Interviewer: The starting design is an 88-residue minibinder against a tetratricopeptide repeat protein from Akkermansia.

The target sequence is: GNAEAQRRLGYCYFWGEGIREDKQEAVKWYRLAADQGNAEAQRRLGYFYFWGEGIREDKQEAVKWYRLAADQGNAEAQWRLGDCYFFGHGVGKNKREAVNWYFLSAEKGNAEAQRRLGACFYFGHGVAKNRQEAIRWYRLAAEQGNSVAISMLKKLGVM

The binder starts as: SSRRDLEEIVKKFLDFYKYVKEERERARRSRDRRERRRIRRELIRLAEALAKQVVEYLIKAERDEDHEVGDRLTELLFYVDWILSSLR

Modelled complex:
């Protein structure tokens, strides 16, 4: 019944921590936790559906679970949902919607989202091109060690 | 040329993507946790190297004002980053 305990058991089955690894069993435990609203379990279940890990791949189902986690403020789910909109995985392609999700995640300090938002401003994806805004977001990601952001800043001569 | 750069890096990405799928399948069947961790680390290393190269080509395409190539490289970078994040 305890969602956090169910999530942790899913983790143990997924990685084989203290028990034999069984990804199908991991998905079952993550699903129980996700059904109870555990945001981290919802994010992980989205990952399993997206890649077909322990369950048949279903990108539409992945988006549903990512959205539930993203609506609860899970930063990784937010940028992963953004990617789904950016590329049209399991939803219609919509770069403006992608930027909105990246922004929410980036504001929480997620380096992957900050790097993505930087790229969106640099190349004008879903927002008007803005080099200074792009550099600002790339710097935040680079300060967290994001190697792509670091490489971009070096190539732009601002690092 | 930026078009040749794009063709080269797309081929590298497709080879990498195929390799990721094969190694994840091999890891899924493996009972050896040390082998699975080693596979994951190697895939991360390769993804990071590929992302860095894509960024180099992106900046060149932007400087050359090749918007079509730039758009394609941007999509590729997001795919590489997405795979990289899924491995972590």
């Amino acid at each position: 019944g305890n969602a956090e305990a169910q999530r942790r058991l899913g983790y143990c089955y997924f990685w084989g921590e203290g028990i034999r690894e069984d990804k199908q069993e991991a998905v079952k435990w993550y699903r129980l936790a996700a059904d109870q609203g555990n945001a981290e379990a919802q994010r992980r279940l989205g990952y399993f559906y997206f890649w077909g890990e322990g369950i048949r791949e279903d990108k539409q189902e992945a988006v549903k679970w990512y959205r539930l986690a993203a609506d609860q403020g899970n930063a990784e789910a937010q940028w992963r949902l953004g990617d789904c909109y950016f590329f049209g995985h399991g939803v219609g392609k919509n770069k403006r919607e992608a930027v909105n999700w990246y922004f929410l995640s980036a504001e929480k300090g997620n380096a992957e989202a900050q790097r993505r938002l930087g790229a969106c401003f640099y190349f004008g994806h879903g927002v008007a091109k803005n080099r200074q805004e792009a550099i600002r977001w790339y710097r935040l990601a680079a300060e967290q060690g994001n190697s792509v952001a670091i490489s971009m800043l070096k190539k732009l001569g601002v690092m | 040329s930026s078009r040749r750069d794009l063709e080269e890096i797309v081929k590298k990405f497709l080879d990498f993507y195929k390799y990721v799928k094969e190694e994840r399948e091999r890891a899924r069947r493996s009972r050896d946790r040390r082998e699975r961790r080693r596979i994951r680390r190697e895939l991360i290393r390769l993804a990071e190297a590929l992302a860095k190269q894509v960024v180099e080509y992106l900046i060149k395409a932007e400087r050359d004002e090749d918007h079509e190539v730039g758009d394609r490289l941007t999509e590729l970078l997001f795919y590489v980053d997405w795979i990289l994040s899924s491995l972590r």

How does it sit?

Designer: Every structure and outcome here is a computed prediction, with no assay behind it. The binder's third helix lays Phe78 against the target's Phe86 and Phe87, and Trp82 against the target's Phe50 and Trp51. Its second helix covers the target's Phe123 and Met152, while its first reaches the target's Tyr47 and Trp51.

Interviewer: What happens with Arg37→Leu, Glu75→Tyr and Arg88→Lys in the binder?

Designer: Predicted affinity stays about level, so the start remains the running best. Tyr75, on helix three, still meets the target's Phe87 but cannot keep the salt bridge to its Lys93. Lys88, at the binder's tail, only grazes the target's Glu112, which arginine paired with. Position 37 has no lasting contact either way.

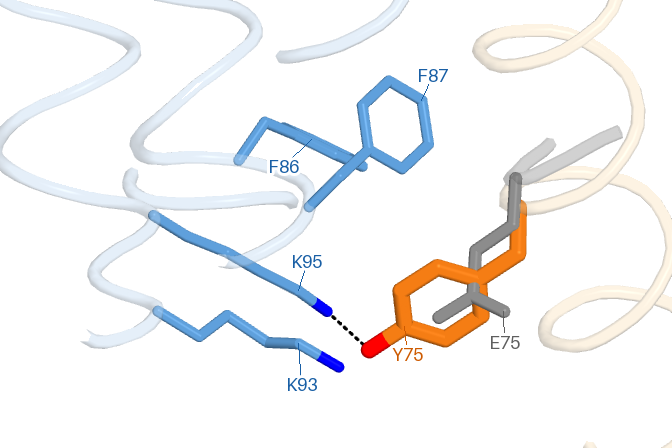
Glu75→Tyr near the target's Phe86, Phe87, Lys93 and Lys95, with the old side chain gray, the new one orange and target residues blue. In every panel, a dashed line is a polar contact in that particular model; the text follows the consensus of the predictions, so the two can differ.

Interviewer: And Ile83→Phe, on helix three?

Designer: There is little change in predicted affinity, and the mutation is not kept. Isoleucine only brushes the target's Trp51, and the mutant cannot be placed reliably enough to say what the ring does.

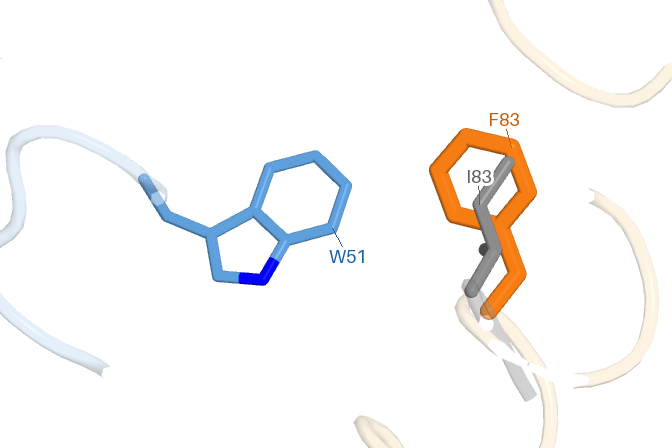
Ile83→Phe beside the target's Trp51.

Interviewer: What about Glu56→Asp with Glu62→Arg, on helix two?

Designer: Predicted affinity falls, and both are dropped. Glu56 lay against the target's Lys155, and Glu62 hydrogen-bonded to its Tyr122. Shortening one or reversing the other's charge might disturb this edge, but the mutant's placement is uncertain.

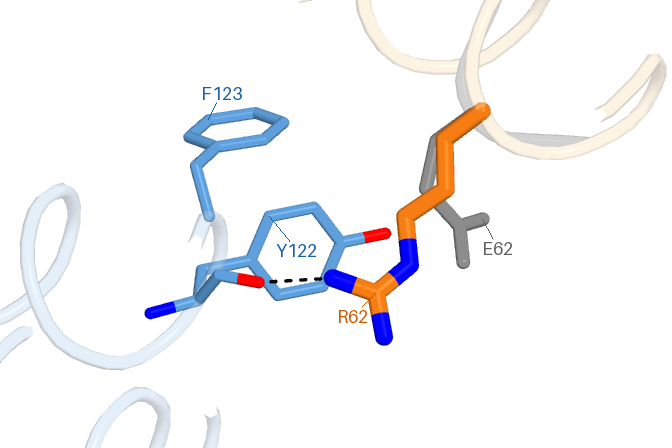
Glu62→Arg with the target's Tyr122 and Phe123.

Interviewer: How do Lys21→Arg, Glu62→Tyr and Asp81→Glu fare?

Designer: Predicted affinity rises, making this the running best. Tyr62 trades the target's Tyr122 for its Phe123, ring against ring. On helix three, Asp81 paired with the target's Arg115; the longer glutamate also reaches its Arg116, though the like charge of its Glu112 remains close. Position 21, on helix one, makes no consistent contact. Either new interaction could help, and I cannot divide the credit.

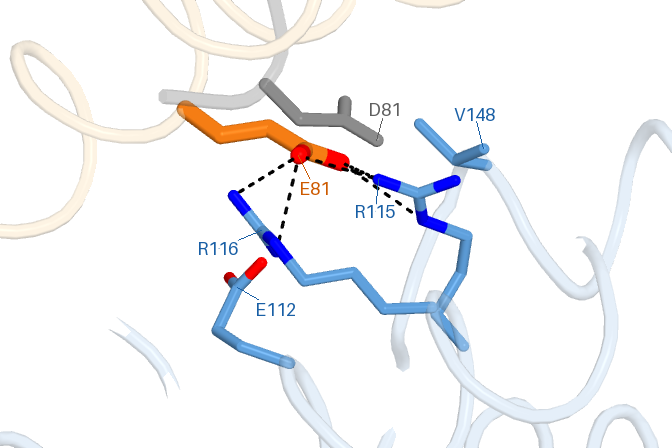
Asp81→Glu among the target's Glu112, Arg115, Arg116 and Val148.

Interviewer: Take Leu77→Tyr, Phe78→Asp and Ser85→Arg, all on helix three.

Designer: Predicted affinity falls sharply, so none is retained. Leu77 touched the target's Val148, Phe78 its Asp83 and Phe87, and Ser85 hydrogen-bonded to its Arg80. No dependable arrangement emerges, but aspartate near an aspartate and arginine near an arginine could both repel.

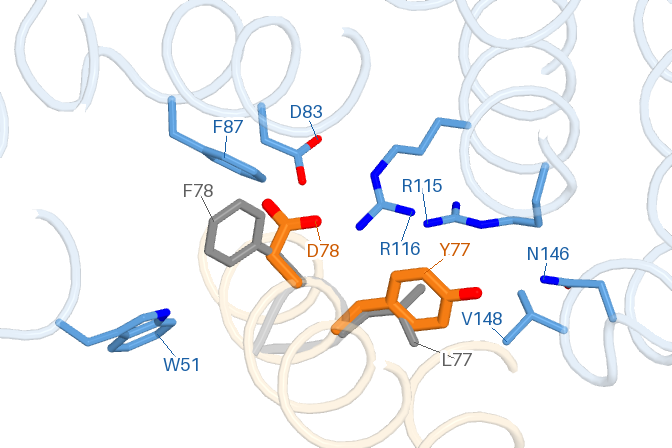
Phe78→Asp and Leu77→Tyr, overlaid on the earlier design's pose, near the target's Asp83, Phe87 and Val148.

Interviewer: And Leu77→Phe with Glu81→Leu?

Designer: Predicted affinity decreases, leaving the running best unchanged. Leucine cannot form Glu81's salt bridges to the target's Arg115 and Arg116, and phenylalanine may crowd its Val148. Both explanations are inferences, since the binding mode is unresolved.

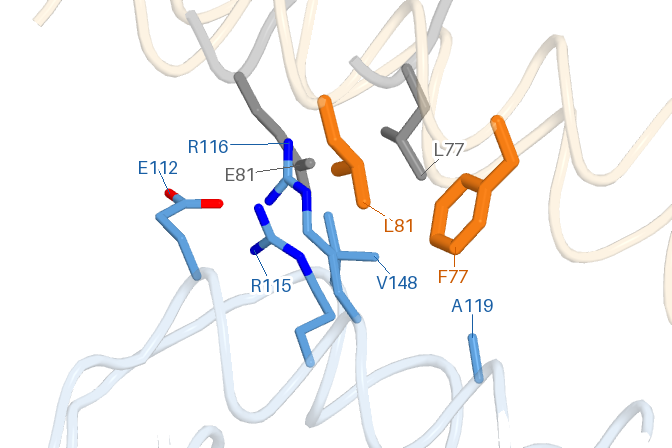
Glu81→Leu and Leu77→Phe near the target's Arg115, Arg116 and Val148.

Interviewer: What comes of Glu48→Arg with Glu81→Asp?

Designer: The pair lowers predicted affinity and is set aside. Glu48, on helix two, scarcely reached the target's Ser147. The new contacts are uncertain, but Asp81 earlier paired with the target's Arg115 without its Arg116, so lost reach is plausible. Arg48 could also be responsible.

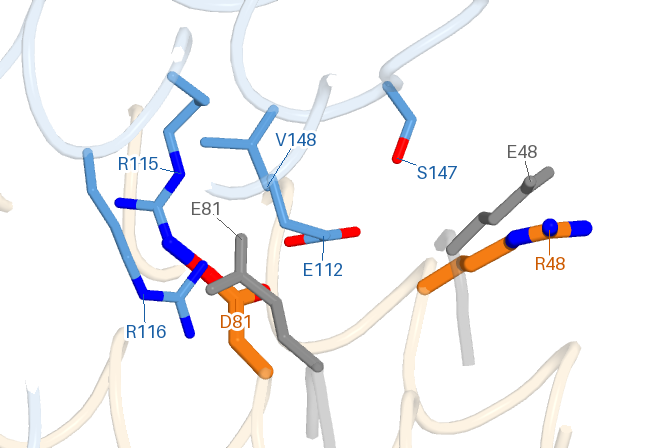
Glu81→Asp and Glu48→Arg with the target's Arg115, Arg116 and Ser147.

Interviewer: How about Arg40→Lys and Glu48→Asn, on helix two?

Designer: Predicted affinity increases, and both join the running best. Asn48 settles against the target's Ser147 and hydrogen-bonds to it, a natural pairing of amide and hydroxyl. The binder's Ser85 also gains contacts with the target's Glu76 and Trp79. Neither Arg40 nor Lys40 holds a contact here, so Asn48 is the likelier contributor, though it is not isolated.

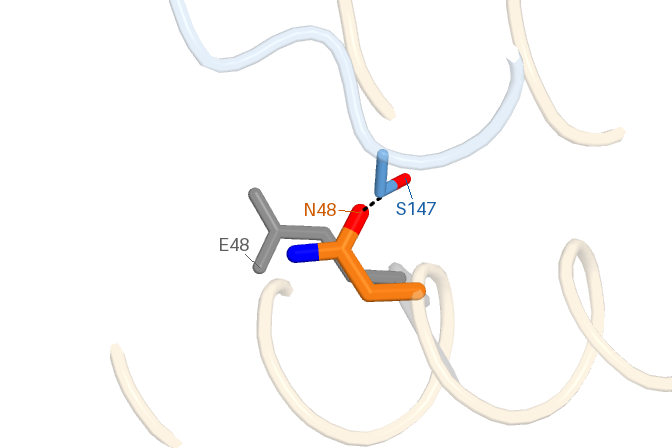
Glu48→Asn beside the target's Ser147.

Interviewer: What does Phe78→Met do alone?

Designer: It raises predicted affinity and is carried forward. Methionine keeps the target's Asp83 and Phe87, leaves its Phe86 and Arg116, and picks up its His89. The binder's Thr74 now meets that same Phe87. A slimmer nonpolar side chain may let helix three seat more comfortably.

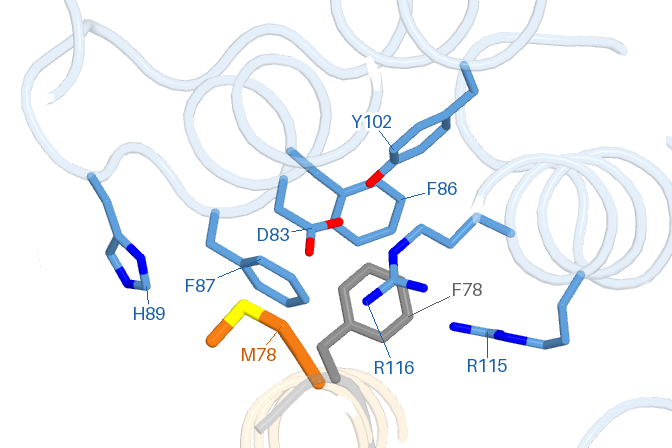
Phe78→Met among the target's Asp83, Phe86, Phe87, His89 and Arg116.

Interviewer: And Val55→Asn, on helix two?

Designer: Predicted affinity rises again, giving a new running best. Valine touched the target's Val148 and Met152; asparagine keeps only Val148. Meanwhile the binder's Lys52 reaches the target's Ser147, and Met78 shifts from the target's His89 to its Phe86 and Arg116. Asparagine shows no new hydrogen bond, so the benefit may come from this resettling.

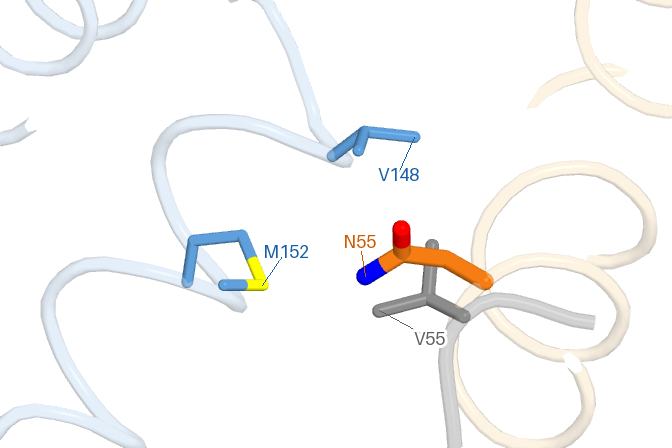
Val55→Asn next to the target's Val148 and Met152.

Interviewer: What follows from Leu77→Ala with Met78→Arg?

Designer: A large fall in predicted affinity, and both are discarded. Leu77 only skimmed the target's Arg115 and Val148, while Met78 nestled against its Phe86 and Phe87. The mutant has no trustworthy placement. Arginine might bury a charge near the target's Arg116, and alanine might weaken the binder's own packing.

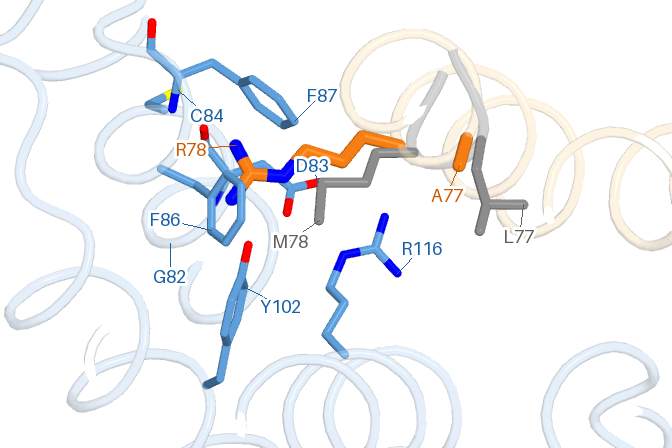
Met78→Arg and Leu77→Ala, overlaid on the earlier design's pose, near the target's Asp83, Phe86, Phe87 and Arg116.

Interviewer: What about Arg28→Ala, on helix one?

Designer: Predicted affinity holds roughly steady, and arginine stays. It rested on the target's Trp15 and formed a salt bridge with its Glu21, whereas alanine hardly reaches either. Those contacts apparently contribute little.

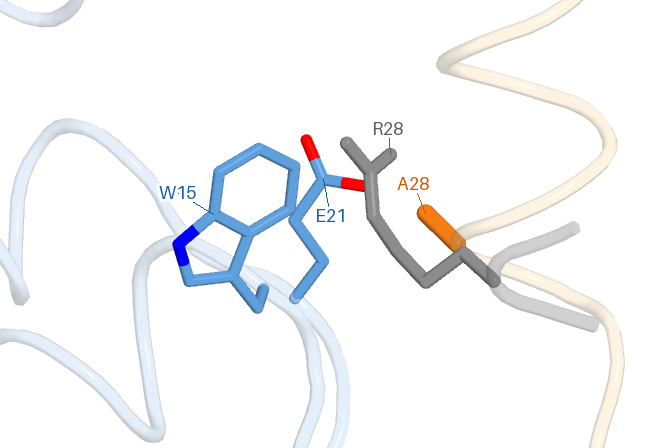
Arg28→Ala with the target's Trp15 and Glu21.

Interviewer: And Glu75→Tyr combined with Leu77→Asn?

Designer: Predicted affinity falls steeply, so the running best stands. Glu75 lay against the target's Phe87 and hydrogen-bonded to its His89; where the replacements sit is unclear. Tyr75 was tolerated earlier, which casts suspicion on making the lightly contacting Leu77 polar, although the surrounding design has changed.

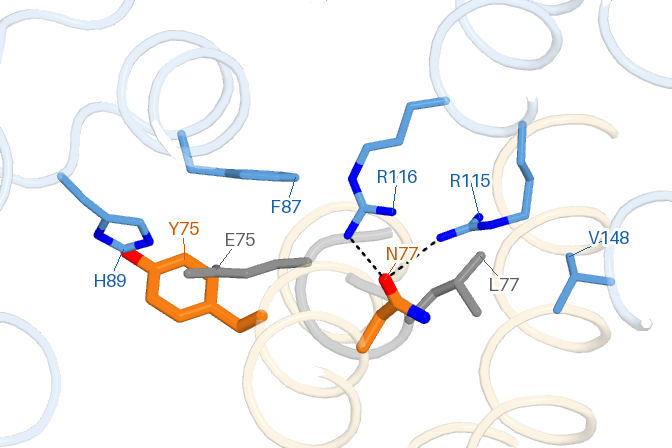
Glu75→Tyr and Leu77→Asn near the target's Phe87, His89, Arg115 and Val148.

Interviewer: How does Asn55→Ile fare?

Designer: Predicted affinity decreases greatly, and asparagine stays. Isoleucine keeps the target's Val148 and regains its Met152, but the binder's Lys52, Met78 and Tyr79 lose the target's Ser147, Phe86 and Phe50 respectively. Like valine, it is branched and nonpolar, and it may gain local contact at the expense of the wider fit.

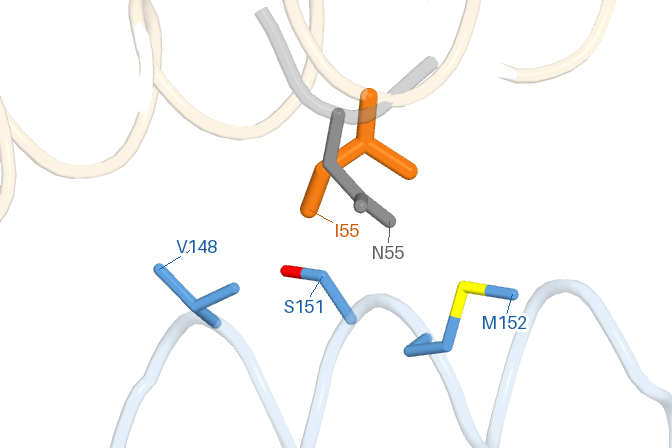
Asn55→Ile beside the target's Val148, Ser151 and Met152.

Interviewer: What about Lys52→Val with Met78→Val?

Designer: Predicted affinity increases, and both are kept. On helix two, Val52 adds the target's Ser151 to its Ser147, and the binder's Ile59 now meets the target's Phe123. Val78 retains the target's Asp83 and Phe87 while releasing its Phe86 and Arg116. Compact side chains may allow a closer fit, but neither mutation is tested alone.

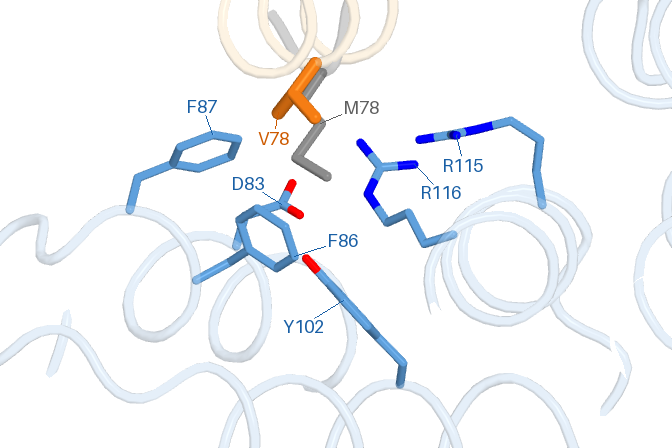
Met78→Val among the target's Asp83, Phe86, Phe87 and Arg116.

Interviewer: Which design is best overall?

Designer: That last mutant, with a confidently modelled interface and predicted affinity far above the start. It carries Arg21, Lys40, Asn48, Val52, Asn55, Tyr62, Val78 and Glu81.

Its sequence is: SSRRDLEEIVKKFLDFYKYVREERERARRSRDRRERRRIKRELIRLANALAVQVNEYLIKAYRDEDHEVGDRLTELLVYVEWILSSLR

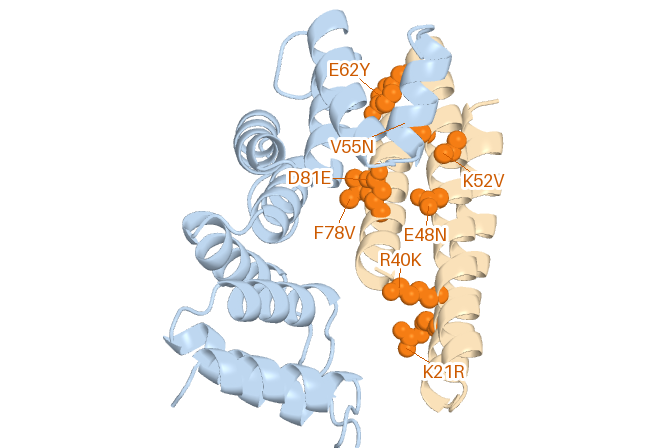
The final complex, with the target pale blue, the binder pale orange and side chains that differ from the start as orange spheres.

Interviewer: So what does this target want from a binder?

Designer: On helix three, the predictions favor a modest nonpolar residue at 78 against the target's Phe87, and glutamate at 81, long enough to reach its Arg115 and Arg116. The binder's Trp82, never varied, sits among the target's Tyr47, Phe50, Trp51 and Trp79.

On helix two, they favor asparagine at 55 and, from combined mutations, asparagine at 48 by the target's Ser147, valine at 52 by its Ser151, and tyrosine at 62 joining the binder's Leu58 and Ile59 around the target's Phe123.

They disfavor isoleucine at 55. They also argue against charge at 78, shortening or neutralizing Glu81, and replacing Leu77, though those changes always come with other mutations. More contact at one position does not guarantee higher predicted affinity, so watch what happens across the rest of the interface.